The target was a GNAT family N-acetyltransferase from Pseudomonadota.

Target sequence: MLELKPLAEEKREWFISSLQWAFKQAMLDELAENEEIISREEIEATMKADTAQSLQIEYQGQPVAGAVVRIDEQTQRNCLDLFFVTANEHSKGFGLTAWQAIERHYPQTKIWETHTPYFEKRNIHFYVNKCGFKIVEFYHEKNPDPHSPNLQKNEQNSPLDEMFRFEKEMKTP

Starting nanobody, numbered sequentially along the chain: QVQLVESGGALVQPGGSLRLSCAASGFTFILSTLRWYRQAPGKEREWVAGMMTILRRTSYEDSVKGRFTISRDDARNTVYLQMNSLKPEDTAVYYCNVNRGRSYWGQGTQVTVSS

A model of the two together, with the target as the first chain:
Amino acid sequence: MLELKPLAEEKREWFISSLQWAFKQAMLDELAENEEIISREEIEATMKADTAQSLQIEYQGQPVAGAVVRIDEQTQRNCLDLFFVTANEHSKGFGLTAWQAIERHYPQTKIWETHTPYFEKRNIHFYVNKCGFKIVEFYHEKNPDPHSPNLQKNEQNSPLDEMFRFEKEMKTP
Amino acid sequence: QVQLVESGGALVQPGGSLRLSCAASGFTFILSTLRWYRQAPGKEREWVAGMMTILRRTSYEDSVKGRFTISRDDARNTVYLQMNSLKPEDTAVYYCNVNRGRSYWGQGTQVTVSS
């Protein structure tokens, strides 16, 4: 059984380093050697954002996952901004269980939203096939953002990585 | 509520420099793509520069490579465009764009390069 707690100050360094490591491991096929991923400053800015709540998720008193969510009390359209499971053997398989713990912790949520880059195929599988999210928006050079200028260059002068937006409609009480 | 506000547009002489700023409120740039576009009078809006924040990879339209630099200040939730060696053809309204599963635009800031 996983327990979800507010991130304690003494766990802040663990959160940041574990998140960076987990993202690095998940993106090894996409990284150039020694390429840095997600800066500490970017993570801290996300933690300090208005309505943000930073969470530690524990198994038998040991932190095994972490998340940053944003909770909109008026609309209950809530966002999962950061989510990781520690990259060790005993944390294997906790991804869905940790997400379910987040869902239970915020039972008033009407819609969960999250985002992932297109090249993160394992995240697409995880959110859609395991967590029950739906893809609601996808931008790429062959389906450009409808609010962008009509620039139809199928070239590398914009190496923009495509983004998926996911939503999960929760059953209302 | 998400808002993007550009600033820093001005009148400068050829060869001059400007730094444009785009301040975000209502969200952070985590896991997003940051872009600058520009629109010259009588022309369509064109992409200028971009950054993928997860890897901090940057890219530039050929005509601005080596002259323009996109960057960000994570603590201030602001993206910048440093423009050096400005030319009259850089005259345009410059727009900030952020894509984080949803696409957001600023109002634009005018840059004029003239003698």

Every structure and binding outcome here came from prediction, not measurement.

## Round 1: G101N

We looked first at G101N, and predicted binding fell sharply. Gly101, in the binder's CDR3, had made a backbone hydrogen bond to the target's Arg165. With asparagine, no reliable pose emerged, perhaps because a side chain crowded that close approach.

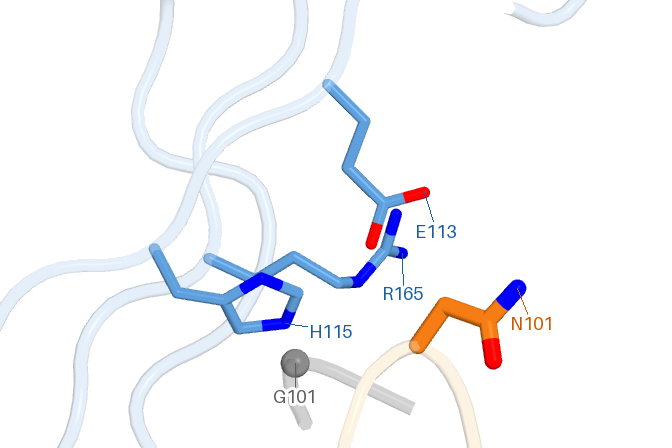
G101N near target Glu113, His115 and Arg165, with the old side chain gray, the new orange and target residues blue. Each close-up shows one of several predicted models, with close polar atoms joined by dashes; only those that persist from model to model count as bonds in the text.

## Round 2: R35F and R100P

The predicted affinity of the R35F, R100P variant came out far behind the baseline. Arg35 in CDR1 had only grazed target Ser148, while Arg100 in CDR3 had a salt bridge to target Asp81 and a backbone hydrogen bond to His115. The variant could not be placed confidently. Proline lacks both a charge and a backbone NH, making it a suspect, but neither mutation was tested alone.

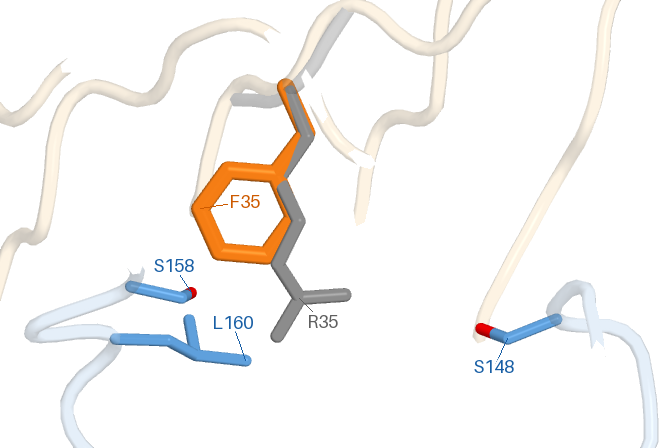
R35F laid onto the earlier pose, near target Ser148, Ser158 and Leu160.

## Round 3: R56S and S103A

When R56S and S103A went in, predicted affinity rose, and both joined the baseline. In CDR2, Ser56 gave up arginine's hydrogen bond to target Ser39. In CDR3, Ala103 still touched target Asp145 without serine's hydrogen bond. Meanwhile, binder residues 30 and 31 gained backbone hydrogen bonds to target His115, as Arg100 lost its own. That rearrangement may explain the gain, though neither mutation could take sole credit.

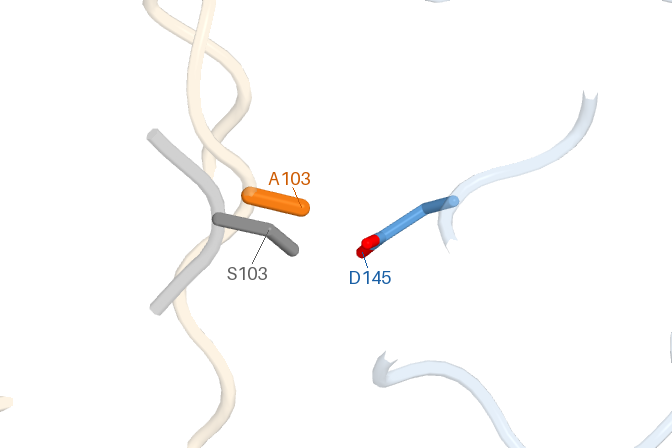
S103A beside target Asp145.

## Round 4: L55G

L55G was computed to be strongly unfavorable. Leu55 in CDR2 had rested against the target's Met27, Leu31, Glu35 and Ile37. Glycine left no credible pose, probably because this largely hydrophobic patch lost its cover.

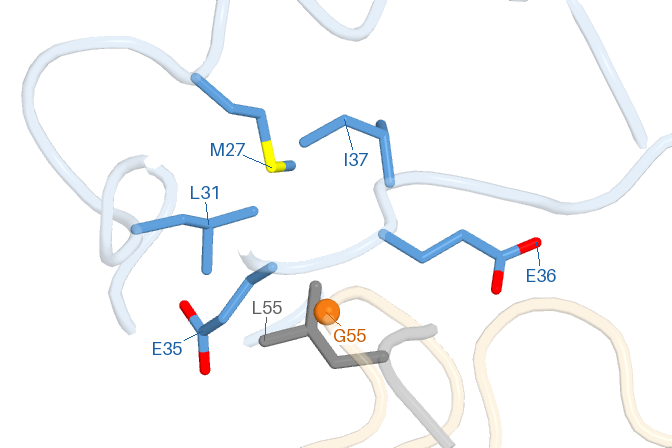
L55G near target Met27, Leu31, Glu35 and Ile37.

## Round 5: G101K

With G101K in place, the binder was expected to bind far worse. Gly101 had lain lightly along target strand residues including Glu137, Tyr139 and Arg165. Lysine, like asparagine, gave no dependable pose, again suggesting little room for a side chain.

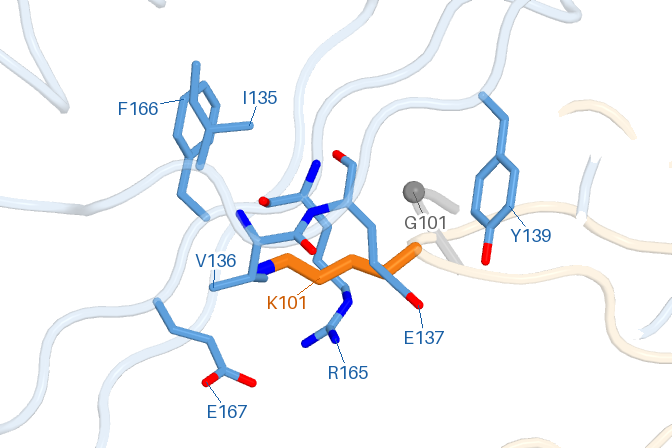
G101K laid onto the earlier pose, near target Glu137, Tyr139 and Arg165.

## Round 6: F29Q

Next came F29Q, which greatly reduced predicted binding. Phe29 in CDR1 had only brushed target Glu42, so contacts did not explain why the variant found no convincing pose. The ring may have supported the loop from within.

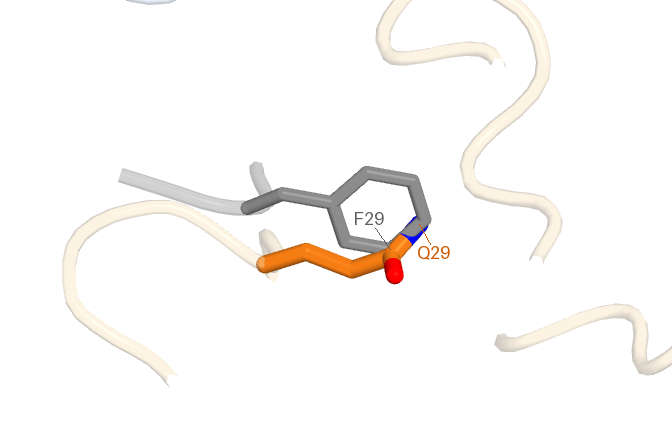
F29Q, with no target residue close enough to draw.

## Round 7: R102H

The modelled affinity of the R102H variant came out ahead, and it became the baseline. Arg102 in CDR3 had touched target Glu137 but also sat against the positively charged Arg165. Histidine, shorter and mostly neutral, hydrogen-bonded to Glu137 and probably eased that repulsion. Binder Asn99 also gained contact with target Met163.

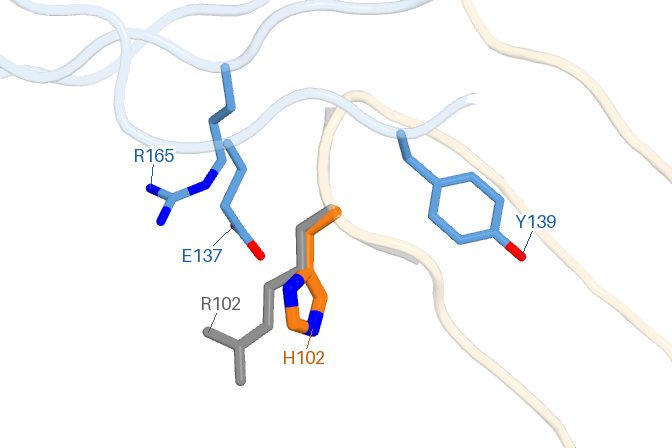
R102H near target Glu137, Tyr139 and Arg165.

## Round 8: I30T

Putting I30T into CDR1 raised predicted affinity, and the mutation stayed. Threonine kept isoleucine's contact with target Leu82 and its backbone bond to His115, traded Glu42 for Asp81, and hydrogen-bonded to target Thr46. Its hydroxyl and methyl groups apparently suited this mixed polar and hydrophobic site, even though binder Leu31 and Ile54 lost packing against target Ile38.

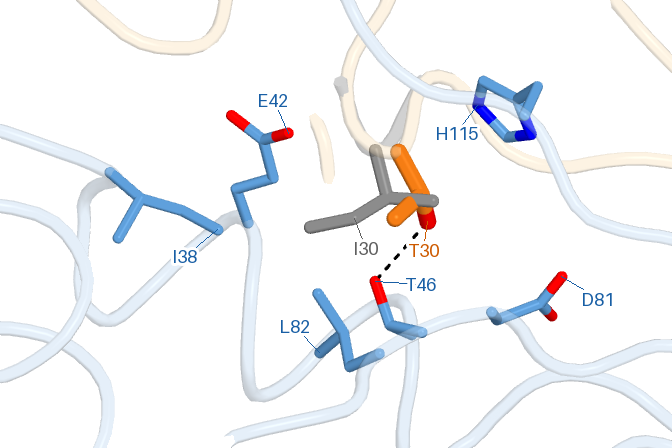
I30T among target Glu42, Thr46, Asp81, Leu82 and His115.

## Round 9: F29H and R35Y

Together, F29H and R35Y were predicted to be highly unfavorable. His29 made no lasting target contact. Tyr35 replaced arginine's salt bridge to target Asp161 with a hydrogen bond to Glu162, and binder Thr30 lost its backbone bond to His115. Either mutation could have unsettled CDR1.

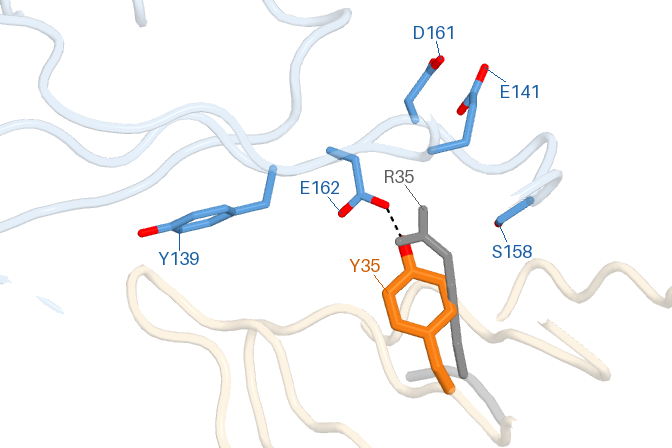
R35Y near target Asp161 and Glu162.

## Round 10: A103S

With A103S restoring the original serine, the model suggested better binding, and this became the baseline. Both alanine and serine lay against target Tyr139, so their own contacts explained little. The benefit may have come through neighboring His102, which moved its hydrogen bond from target Glu137 to Glu113 and settled against Arg165.

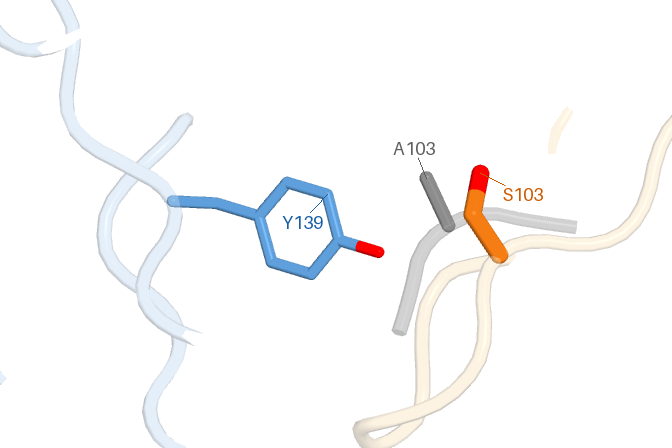
A103S beside target Tyr139.

## Round 11: N99L

We then looked at N99L in CDR3, and predicted binding dropped. Leucine touched target Tyr139 and Met163, as asparagine had, but the pose shifted. The binder picked up contacts with target Glu141 and Lys142, while Arg100 lost the backbone bond it had regained with His115, and His102 lost packing against Glu113. The extra hydrophobicity apparently did not repay that displacement.

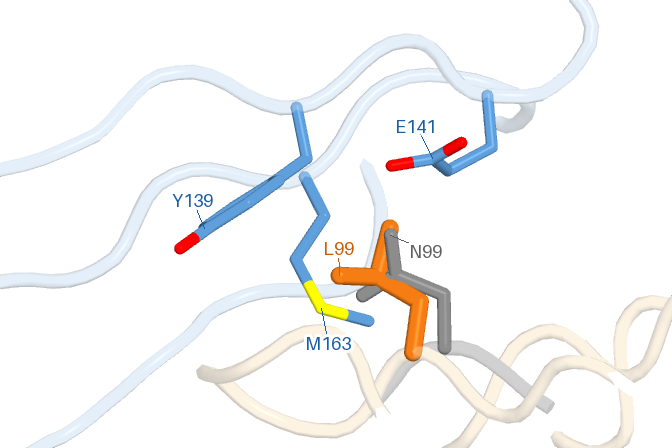
N99L near target Tyr139, Glu141 and Met163.

## Round 12: S32Y

The computed affinity of the S32Y variant fell far behind the baseline. Ser32 in CDR1 had made only glancing contact with target Glu42 and Met163. Tyrosine yielded no trustworthy pose, possibly because its ring was too bulky for the gap.

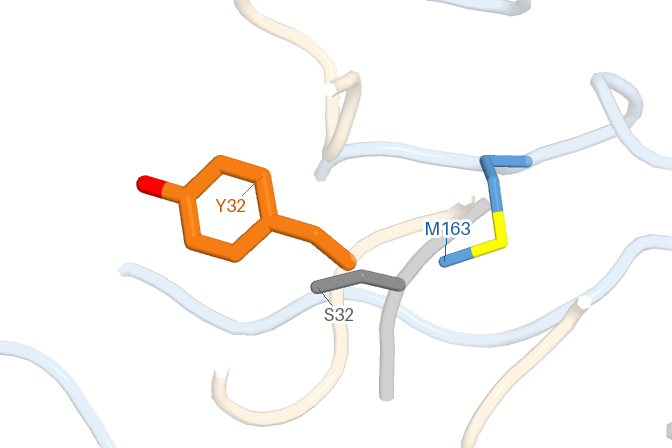
S32Y beside target Met163.

## Round 13: T33V

When T33V went into CDR1, predicted affinity fell steeply. Thr33 had packed against target Leu160 and hydrogen-bonded to its backbone. Valine lost both interactions and touched Met163 instead. Since valine has nearly the same shape, the missing hydroxyl was the likely cause.

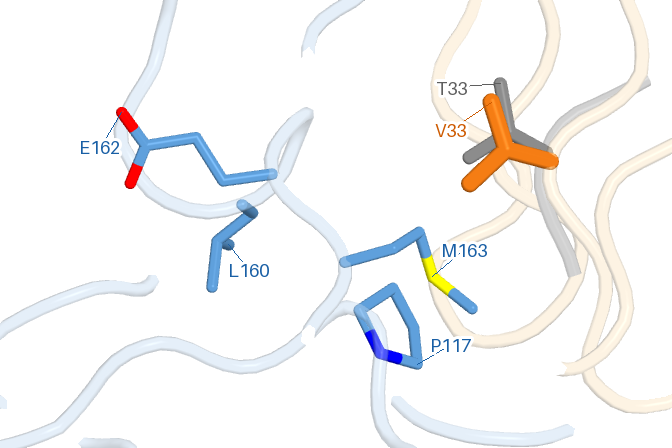
T33V near target Leu160 and Met163.

## Round 14: I54M

I54M was modelled as very unfavorable. Ile54 in CDR2 had nestled among target Phe23, Ile37, Pro117 and Tyr118. Methionine kept the backbone hydrogen bond to Ile38 but lost Ile37 and Tyr118, and binder Thr30 lost its bond to His115. This pocket seemed to need a compact, branched shape as well as hydrophobicity.

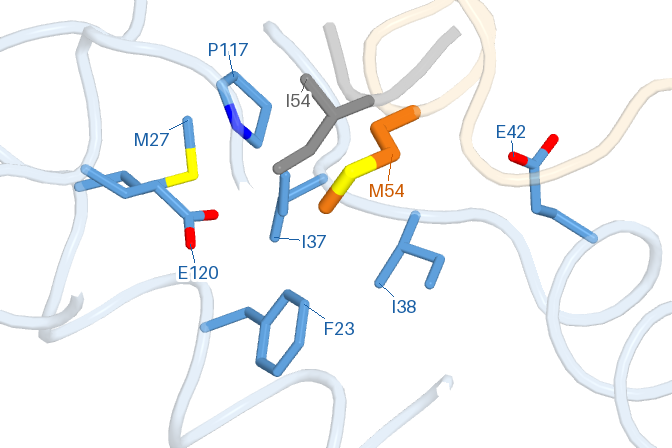
I54M near target Phe23, Ile37, Ile38 and Pro117.

## Round 15: L55I

With L55I, the binder was expected to bind about the same, and the baseline stood. Leucine had touched the target's Met27 and Ile37, while isoleucine touched its Met27 and Leu31. Either side chain apparently covered the patch adequately.

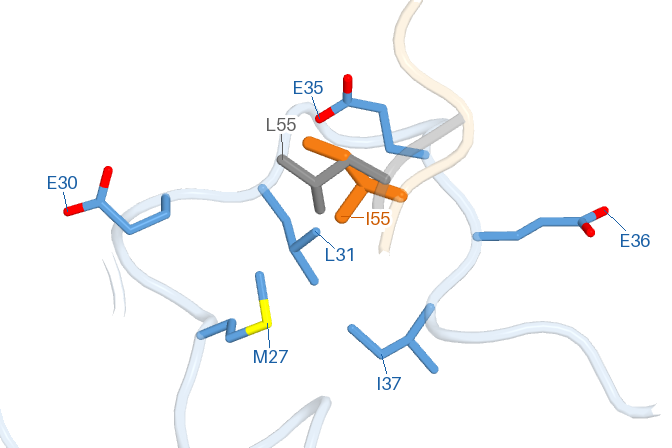
L55I near target Met27, Leu31 and Ile37.

## Round 16: L55N

We also looked at L55N, which sharply reduced predicted binding. Replacing the leucine that lay on target Met27 and Ile37 left no reliable pose. Asparagine is similar in size but polar, so, taken with glycine and isoleucine, it suggested a need for hydrophobic bulk.

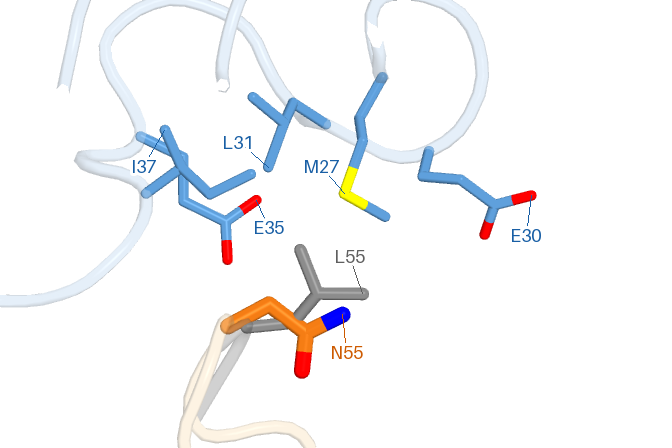
L55N laid onto the earlier pose, near target Met27, Leu31 and Ile37.

## What the predictions favored

The best design came from round 10 and carried I30T, R56S and R102H, with position 103 back to serine. It had a confidently modelled interface and was predicted to bind far better than the start.

Final sequence: QVQLVESGGALVQPGGSLRLSCAASGFTFTLSTLRWYRQAPGKEREWVAGMMTILSRTSYEDSVKGRFTISRDDARNTVYLQMNSLKPEDTAVYYCNVNRGHSYWGQGTQVTVSS

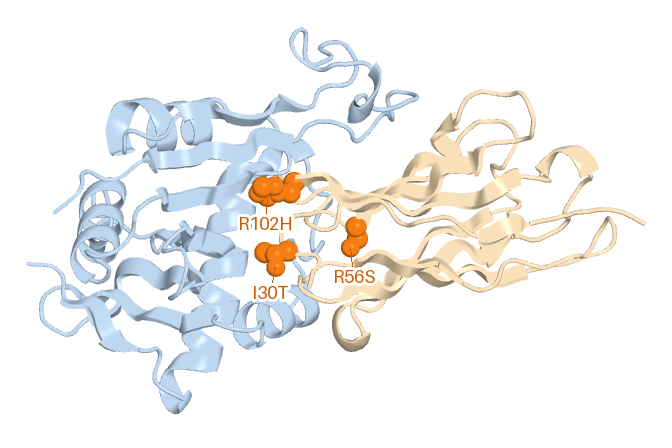
The final complex, with the target pale blue, the binder pale orange and side chains differing from the start as orange spheres.

In CDR2, the predictions favored branched hydrophobic side chains: isoleucine at 54 against target Phe23, Ile37, Pro117 and Tyr118, and leucine or isoleucine at 55 over Met27. In CDR1, they favored threonines at 30 and 33, hydrogen-bonding to target Thr46 and the Leu160 backbone. In CDR3, they favored asparagine at 99, glycine at 101, histidine at 102 near target Glu113 and Arg165, and serine at 103.

Backbone bonds from binder residues 30, 31 and 100 to target His115 appeared to anchor the pose. Binder Arg35 and Arg100 formed salt bridges to target Asp161 and Asp81, though neither was tested in isolation.

The predictions argued against adding bulk at 32 or 101, replacing Phe29 with a polar residue, removing the hydroxyl at 33, putting methionine at 54, or giving up hydrophobic cover at 55.